Substitutions in a minibinder against an archaeal AsnC/Lrp protein

The target was an archaeal transcription regulator, an AsnC/Lrp ligand binding domain-containing protein.

Target sequence: MEEMGTIRGYTIREGGVGLTALIRIKVSPGAEIGTFAGEVTGWEGVEILYEVSGEADLIALVHVDDTMALRALLDRMWMAAPTEIASTTTELVLEQY

Starting binder sequence: DRERLRREFEEMLETGTRTVERLARESGESIETVEARQAERARRSSGMAAFRFDIAKENPGASIEDLVEFFVDRYLAQ

Co-folded model of the target and the binder:
Amino acid sequence: MEEMGTIRGYTIREGGVGLTALIRIKVSPGAEIGTFAGEVTGWEGVEILYEVSGEADLIALVHVDDTMALRALLDRMWMAAPTEIASTTTELVLEQY
Amino acid sequence: DRERLRREFEEMLETGTRTVERLARESGESIETVEARQAERARRSSGMAAFRFDIAKENPGASIEDLVEFFVDRYLAQ
Repeated sequence: MEEMGTIRGYTIREGGVGLTALIRIKVSPGAEIGTFAGEVTGWEGVEILYEVSGEADLIALVHVDDTMALRALLDRMWMAAPTEIASTTTELVLEQY
Repeated sequence: DRERLRREFEEMLETGTRTVERLARESGESIETVEARQAERARRSSGMAAFRFDIAKENPGASIEDLVEFFVDRYLAQ
């Protein structure tokens, strides 16, 4: 009971049911990605961008309202780094423990 | 909704414009040459990026506000 709320019913999952996704990004060999990373981390919906080792080079954790917003975010990434991004693979997060 | 779509497309137009300017500066090519290359690249993808270049090409000289409305109308008509 927190006063404020009182309310247990105040706990909708933050803003309704949106989508959470991991966008795995492969970067072209030799491409400079600092500018892209700096821009993307300021975009609405992008929680964090990781540089990783393995099959992908970057992974973005994103939260968007629906599939149209997810598509728009993906398209914006490609518009921002058309020569630096080689490919993307998107995985929807089904559950978080 | 229509207002969210306007915002998303406006962000894409601004992002695309900034990228074309950056690529032109880095390569030494004219804005026109880079824009043509990016438009061709965008046409091979499906999505809002392709609409951005198509709408701009079809409406040379149009204001950003007009381009946004043209895009929204076309996108919602699909």

All structures and effects on binding described here were computational predictions, not measurements.

1. The first substitution was R18P. In the binder's first helix, R18 formed a salt bridge with target E39 while lying near the like charge of target R76. The variant was predicted to bind worse than the starting design, which remained the running best. It had no reliable pose, but losing the salt bridge and straining the helix were both plausible causes.

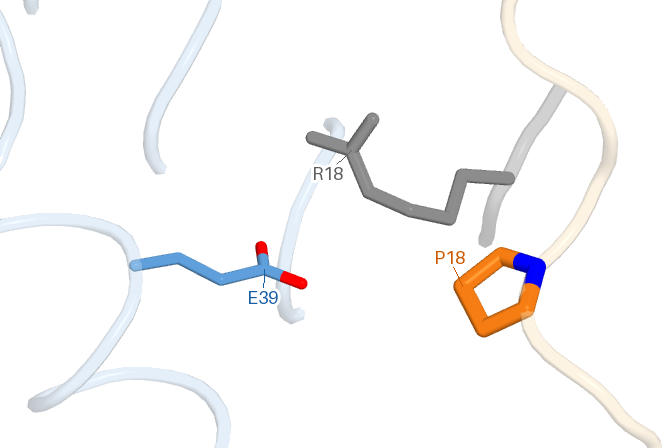
R18P laid onto the earlier design's pose near target E39, with the old side chain gray, the new one orange and target residues blue. Only one of the repeated predictions is pictured each time, with dashes for its possible hydrogen bonds; a bond that most other predictions lack is treated as absent in the text.

2. M12I changed a first-helix methionine that rested against target D75 and M79. With M12I introduced, predicted affinity held steady, and the substitution was not kept. Isoleucine met target A72 and R76 instead, and binder L5 reached target M68. One set of packing contacts apparently compensated for another.

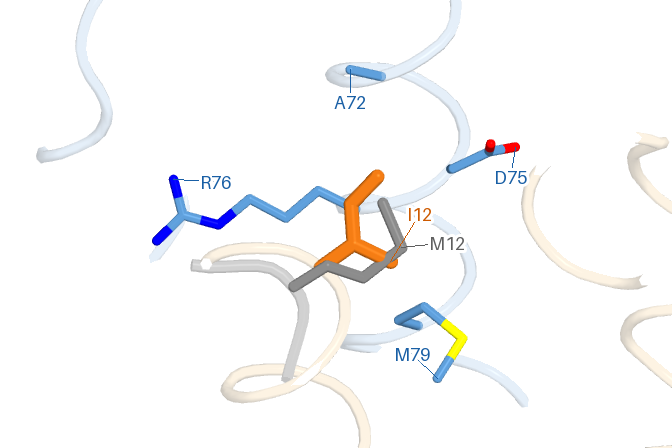
M12I with target A72, D75, R76 and M79.

3. R41Q replaced a second-helix arginine that only grazed target P82 and T83. Here the substitution left predicted binding about level, and the running best stood. Glutamine brushed P82, and binder L5 again met target M68. In this pose the arginine seemed to contribute little.

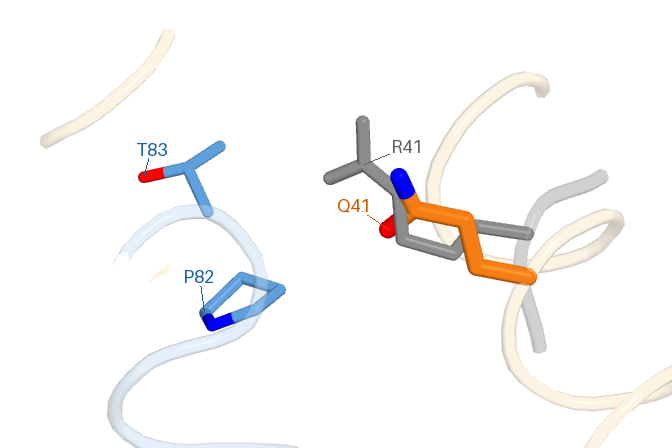
R41Q with target P82 and T83.

4. R22S was paired with A49V. First-helix R22 hydrogen-bonded to the backbone of target A80 and formed a salt bridge with target E84, while third-helix A49 lightly touched target D75 and M79. As a result of the pair, predicted affinity was lost, and neither was kept. No dependable pose emerged. Serine was probably too short for the arginine's contacts, although crowding by valine could also have contributed.

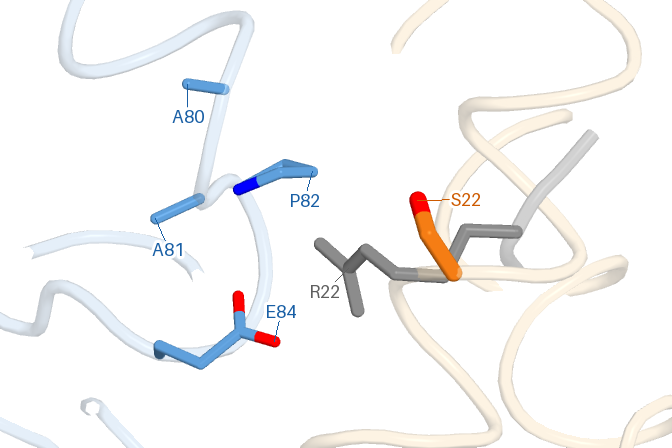
R22S laid onto the earlier design's pose near target A80, A81, P82 and E84.

5. T15W altered a first-helix threonine that hydrogen-bonded to target R76 and nestled against R76, M79 and A80. In short, binding was likely worse, and threonine stayed. The model could not place the variant with confidence. The rigid indole may have been too bulky for this site, and it also removed the hydroxyl.

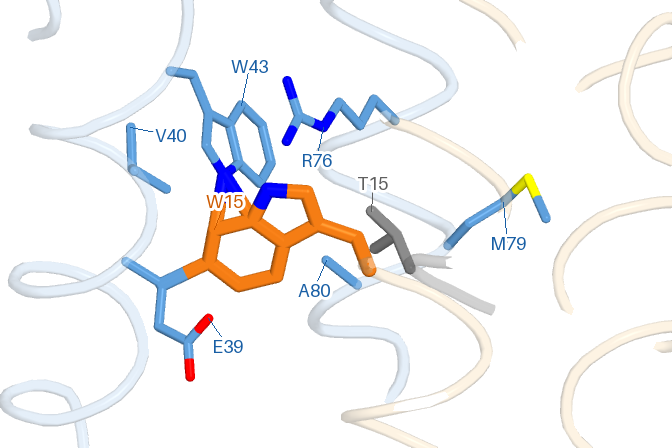
T15W with target E39, V40, W43, R76, M79 and A80.

6. R22Y changed only the arginine that reached the target's A80 backbone and E84. This variant was predicted to bind worse and was set aside. Its pose was uncertain. Like serine, tyrosine lacked the charge and flexible reach of arginine, which suggested that these properties mattered here.

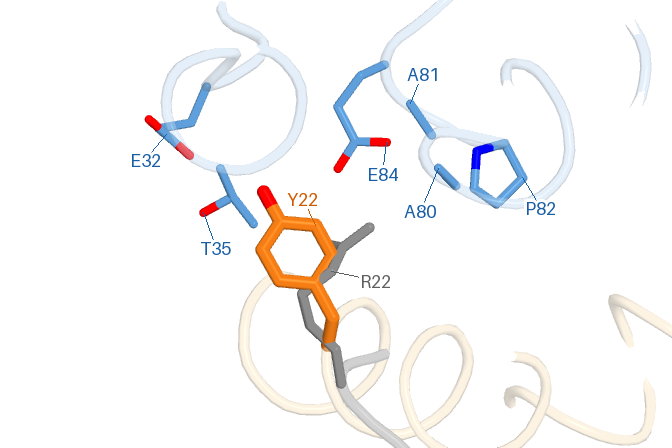
R22Y laid onto the earlier design's pose near target E32, T35, A80, A81, P82 and E84.

7. R41K was combined with G47P. Binder R41 skimmed target P82 and T83, and G47, in a loop, skimmed target D75. With both introduced, predicted affinity fell, leaving the running best unchanged. No reliable pose was found. Since position 41 had tolerated glutamine, a loop constrained by proline was the likelier cause, but neither substitution was tested alone.

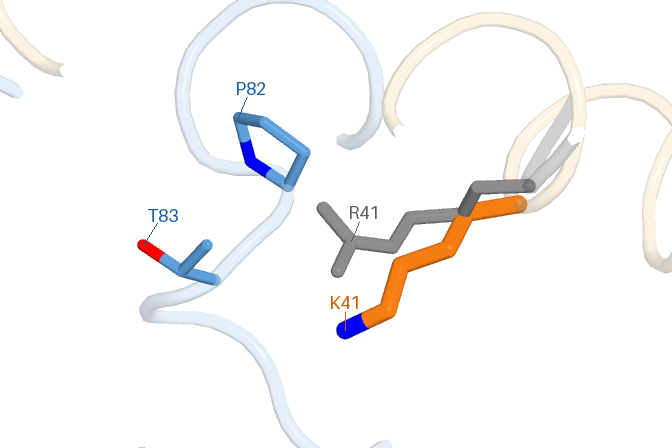
R41K laid onto the earlier design's pose near target P82 and T83.

8. Y75A shortened a tyrosine in the binder's fourth helix that lay against target M68. Here the substitution lowered predicted binding and was dropped. The variant lacked a convincing pose. The aromatic ring may have been needed to cover the methionine or to support the binder's own fold.

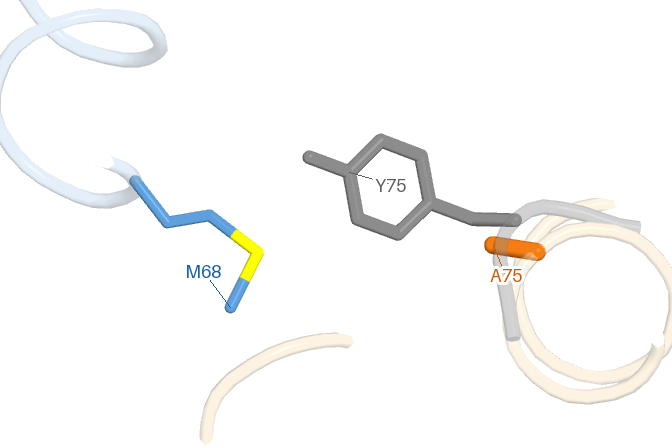
Y75A with target M68.

9. Q38L replaced a second-helix glutamine that leaned on target P82. As a result of Q38L, predicted affinity increased greatly, and the variant became the running best. Leucine kept the P82 contact, binder L23 reached target T83, and binder R41 settled against target W78, although binder E26 approached the like charge of target E84. A nonpolar side chain probably suited the proline ring better than an amide and helped seat the neighboring residues.

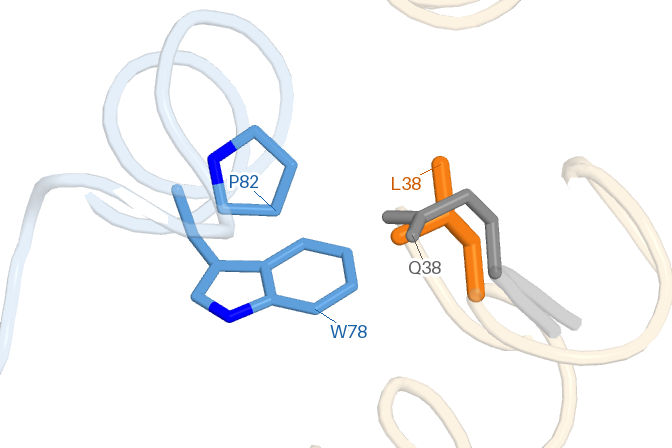
Q38L with target W78 and P82.

10. E8N removed the charge from a first-helix glutamate that touched target A72. The verdict was likely no change in binding, so the running best stood. Asparagine retained that contact, binder S45 met target W78, and binder E26 no longer lay near target E84. The charge at position 8 appeared unimportant in this pose.

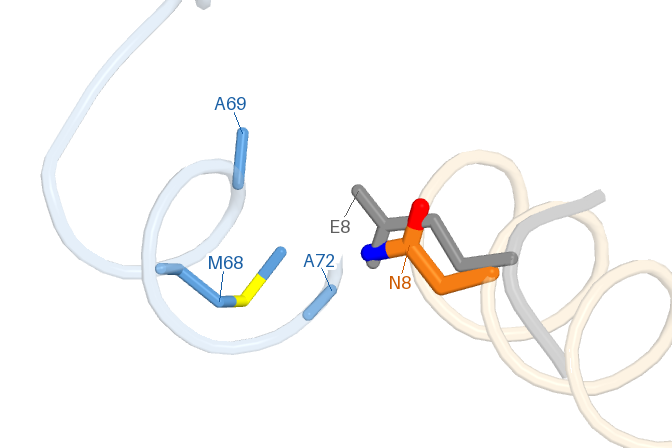
E8N with target M68, A69 and A72.

11. E11P replaced a first-helix glutamate that lay against target R76 and formed a salt bridge with it. The variant was predicted to bind better and became the running best. Proline still contacted R76, now accepting a hydrogen bond through its backbone. Binder F9 and E8 met target M68, with E8 leaving target A72 and nearing the negative charge of target D65. Binder T19 lost its hydrogen bond to the target's A80 backbone, and binder R22 its salt bridge with target E84. The helix seemed to have shifted, perhaps gaining more from packing than it gave up in polar contacts.

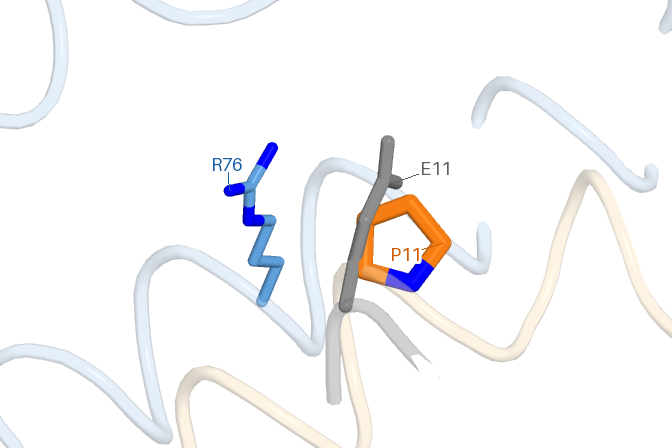
E11P with target R76.

12. R41M was paired with S45L. Binder R41 now rested on target W78 and T83 and hydrogen-bonded to the P82 backbone, while loop residue S45 also touched W78. With the pair introduced, predicted affinity fell sharply, and both were discarded. There was no trustworthy pose, leaving the lost hydrogen bond and crowding near W78 as possible explanations.

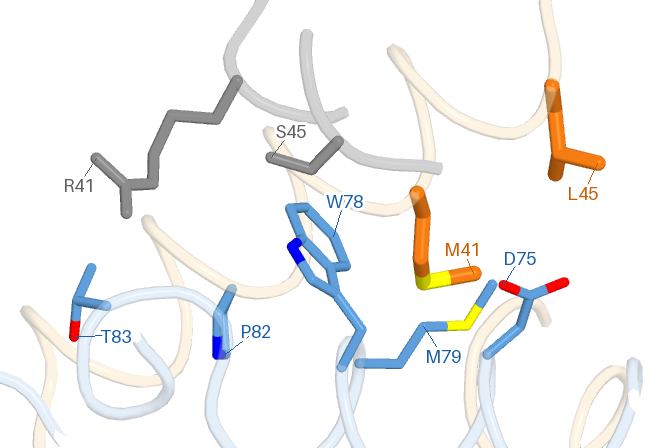
R41M and S45L laid onto the earlier design's pose near target D75, W78, M79, P82 and T83.

13. R41M alone replaced the same arginine, with its contacts to target W78, P82 and T83. Here it greatly lowered predicted binding and was not kept. The pose was again unresolved, so S45L was not needed to explain the previous loss. Methionine could pack, but could not donate a hydrogen bond to the P82 backbone. Arginine had apparently become important since the glutamine variant, when it scarcely reached the target.

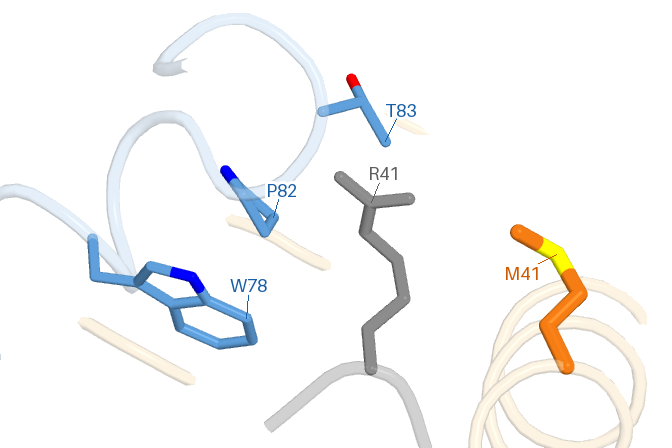
R41M laid onto the earlier design's pose near target W78, P82 and T83.

14. E8N was combined with S46A. Binder E8 now touched target M68 close to the like-charged D65, and loop residue S46 hydrogen-bonded to target D75. As a result of the pair, predicted affinity was gained, and both entered the running best. Asparagine contacted target M68 and A69, alanine made no persistent target contact, and binder F53 met target M79. Relief of repulsion from D65 would explain why E8N could help now after being neutral earlier, but its effect was not separated from that of S46A.

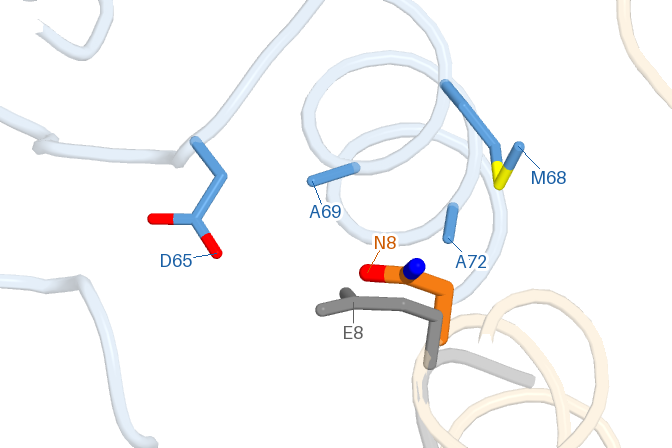
E8N with target D65, M68, A69 and A72.

15. T15E was paired with S45V. Binder T15 hydrogen-bonded to target R76 and lay against R76, M79 and A80, while S45 only brushed target W78. In brief, binding was likely unchanged, and the running best was retained. Glutamate preserved the packing and formed a salt bridge with R76, but sat near the negative charge of target E39. Valine met W78 as binder F53 lost contact with it. Gains and losses may have canceled.

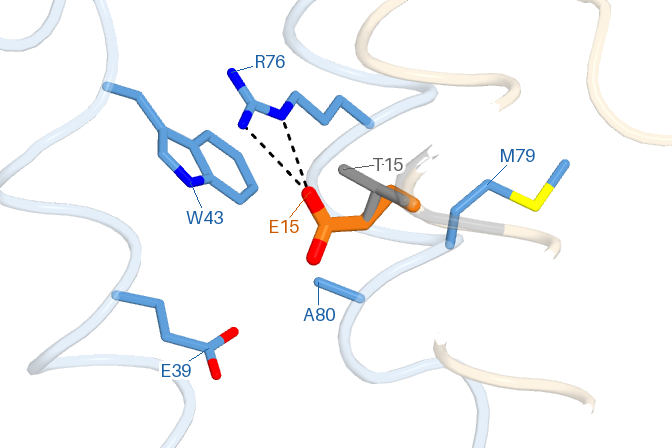
T15E with target E39, W43, R76, M79 and A80.

16. T15E alone replaced the threonine beside target R76, M79 and A80. This variant was predicted to bind about as well as the running best and was not adopted. Attraction to R76 again seemed to be offset by repulsion from target E39. The similar outcome implied that S45V had added little.

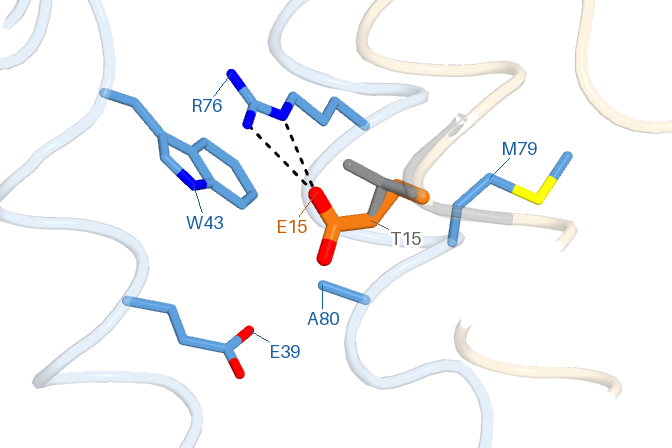
T15E, without S45V, with target E39, W43, R76, M79 and A80.

The best design overall was variant 14, carrying E8N, E11P, Q38L and S46A. It had a confidently modelled interface and was predicted to bind far better than the starting design.

Final binder sequence: DRERLRRNFEPMLETGTRTVERLARESGESIETVEARLAERARRSAGMAAFRFDIAKENPGASIEDLVEFFVDRYLAQ

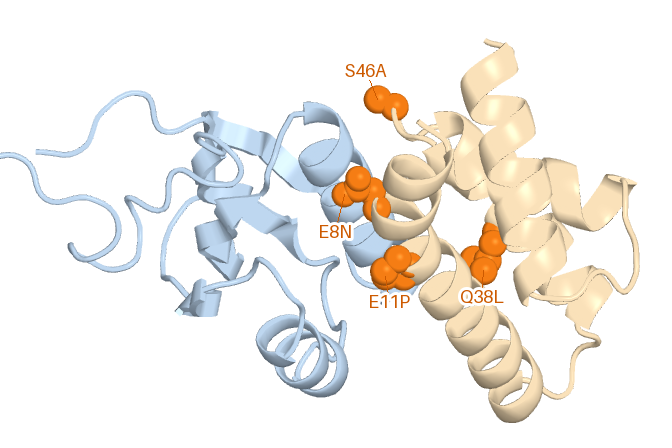
The final complex, with the target pale blue, the binder pale orange and side chains that differ from the start as orange spheres.

The predictions favored nonpolar cover for the target's exposed hydrophobic residues. Leucine at binder position 38, against target P82, gave the largest gain. Binder L5 and F9 covered target M68, while M12, A49 and F53 lay along the surface around target W78 and M79. Polar contacts flanked this packing, with arginine favored at binder position 18 for target E39, at 22 for the target's A80 backbone, and at 41, once it was seated, for the target's P82 backbone.

Beside target R76, the predictions favored proline at binder position 11 and threonine or glutamate at 15. Neutral asparagine at 8, together with alanine at 46, was also preferred. The changes to avoid were tryptophan at 15, proline at 18, tyrosine at 22, methionine at 41 and alanine in place of binder Y75, along with the pairs R22S with A49V and R41K with G47P.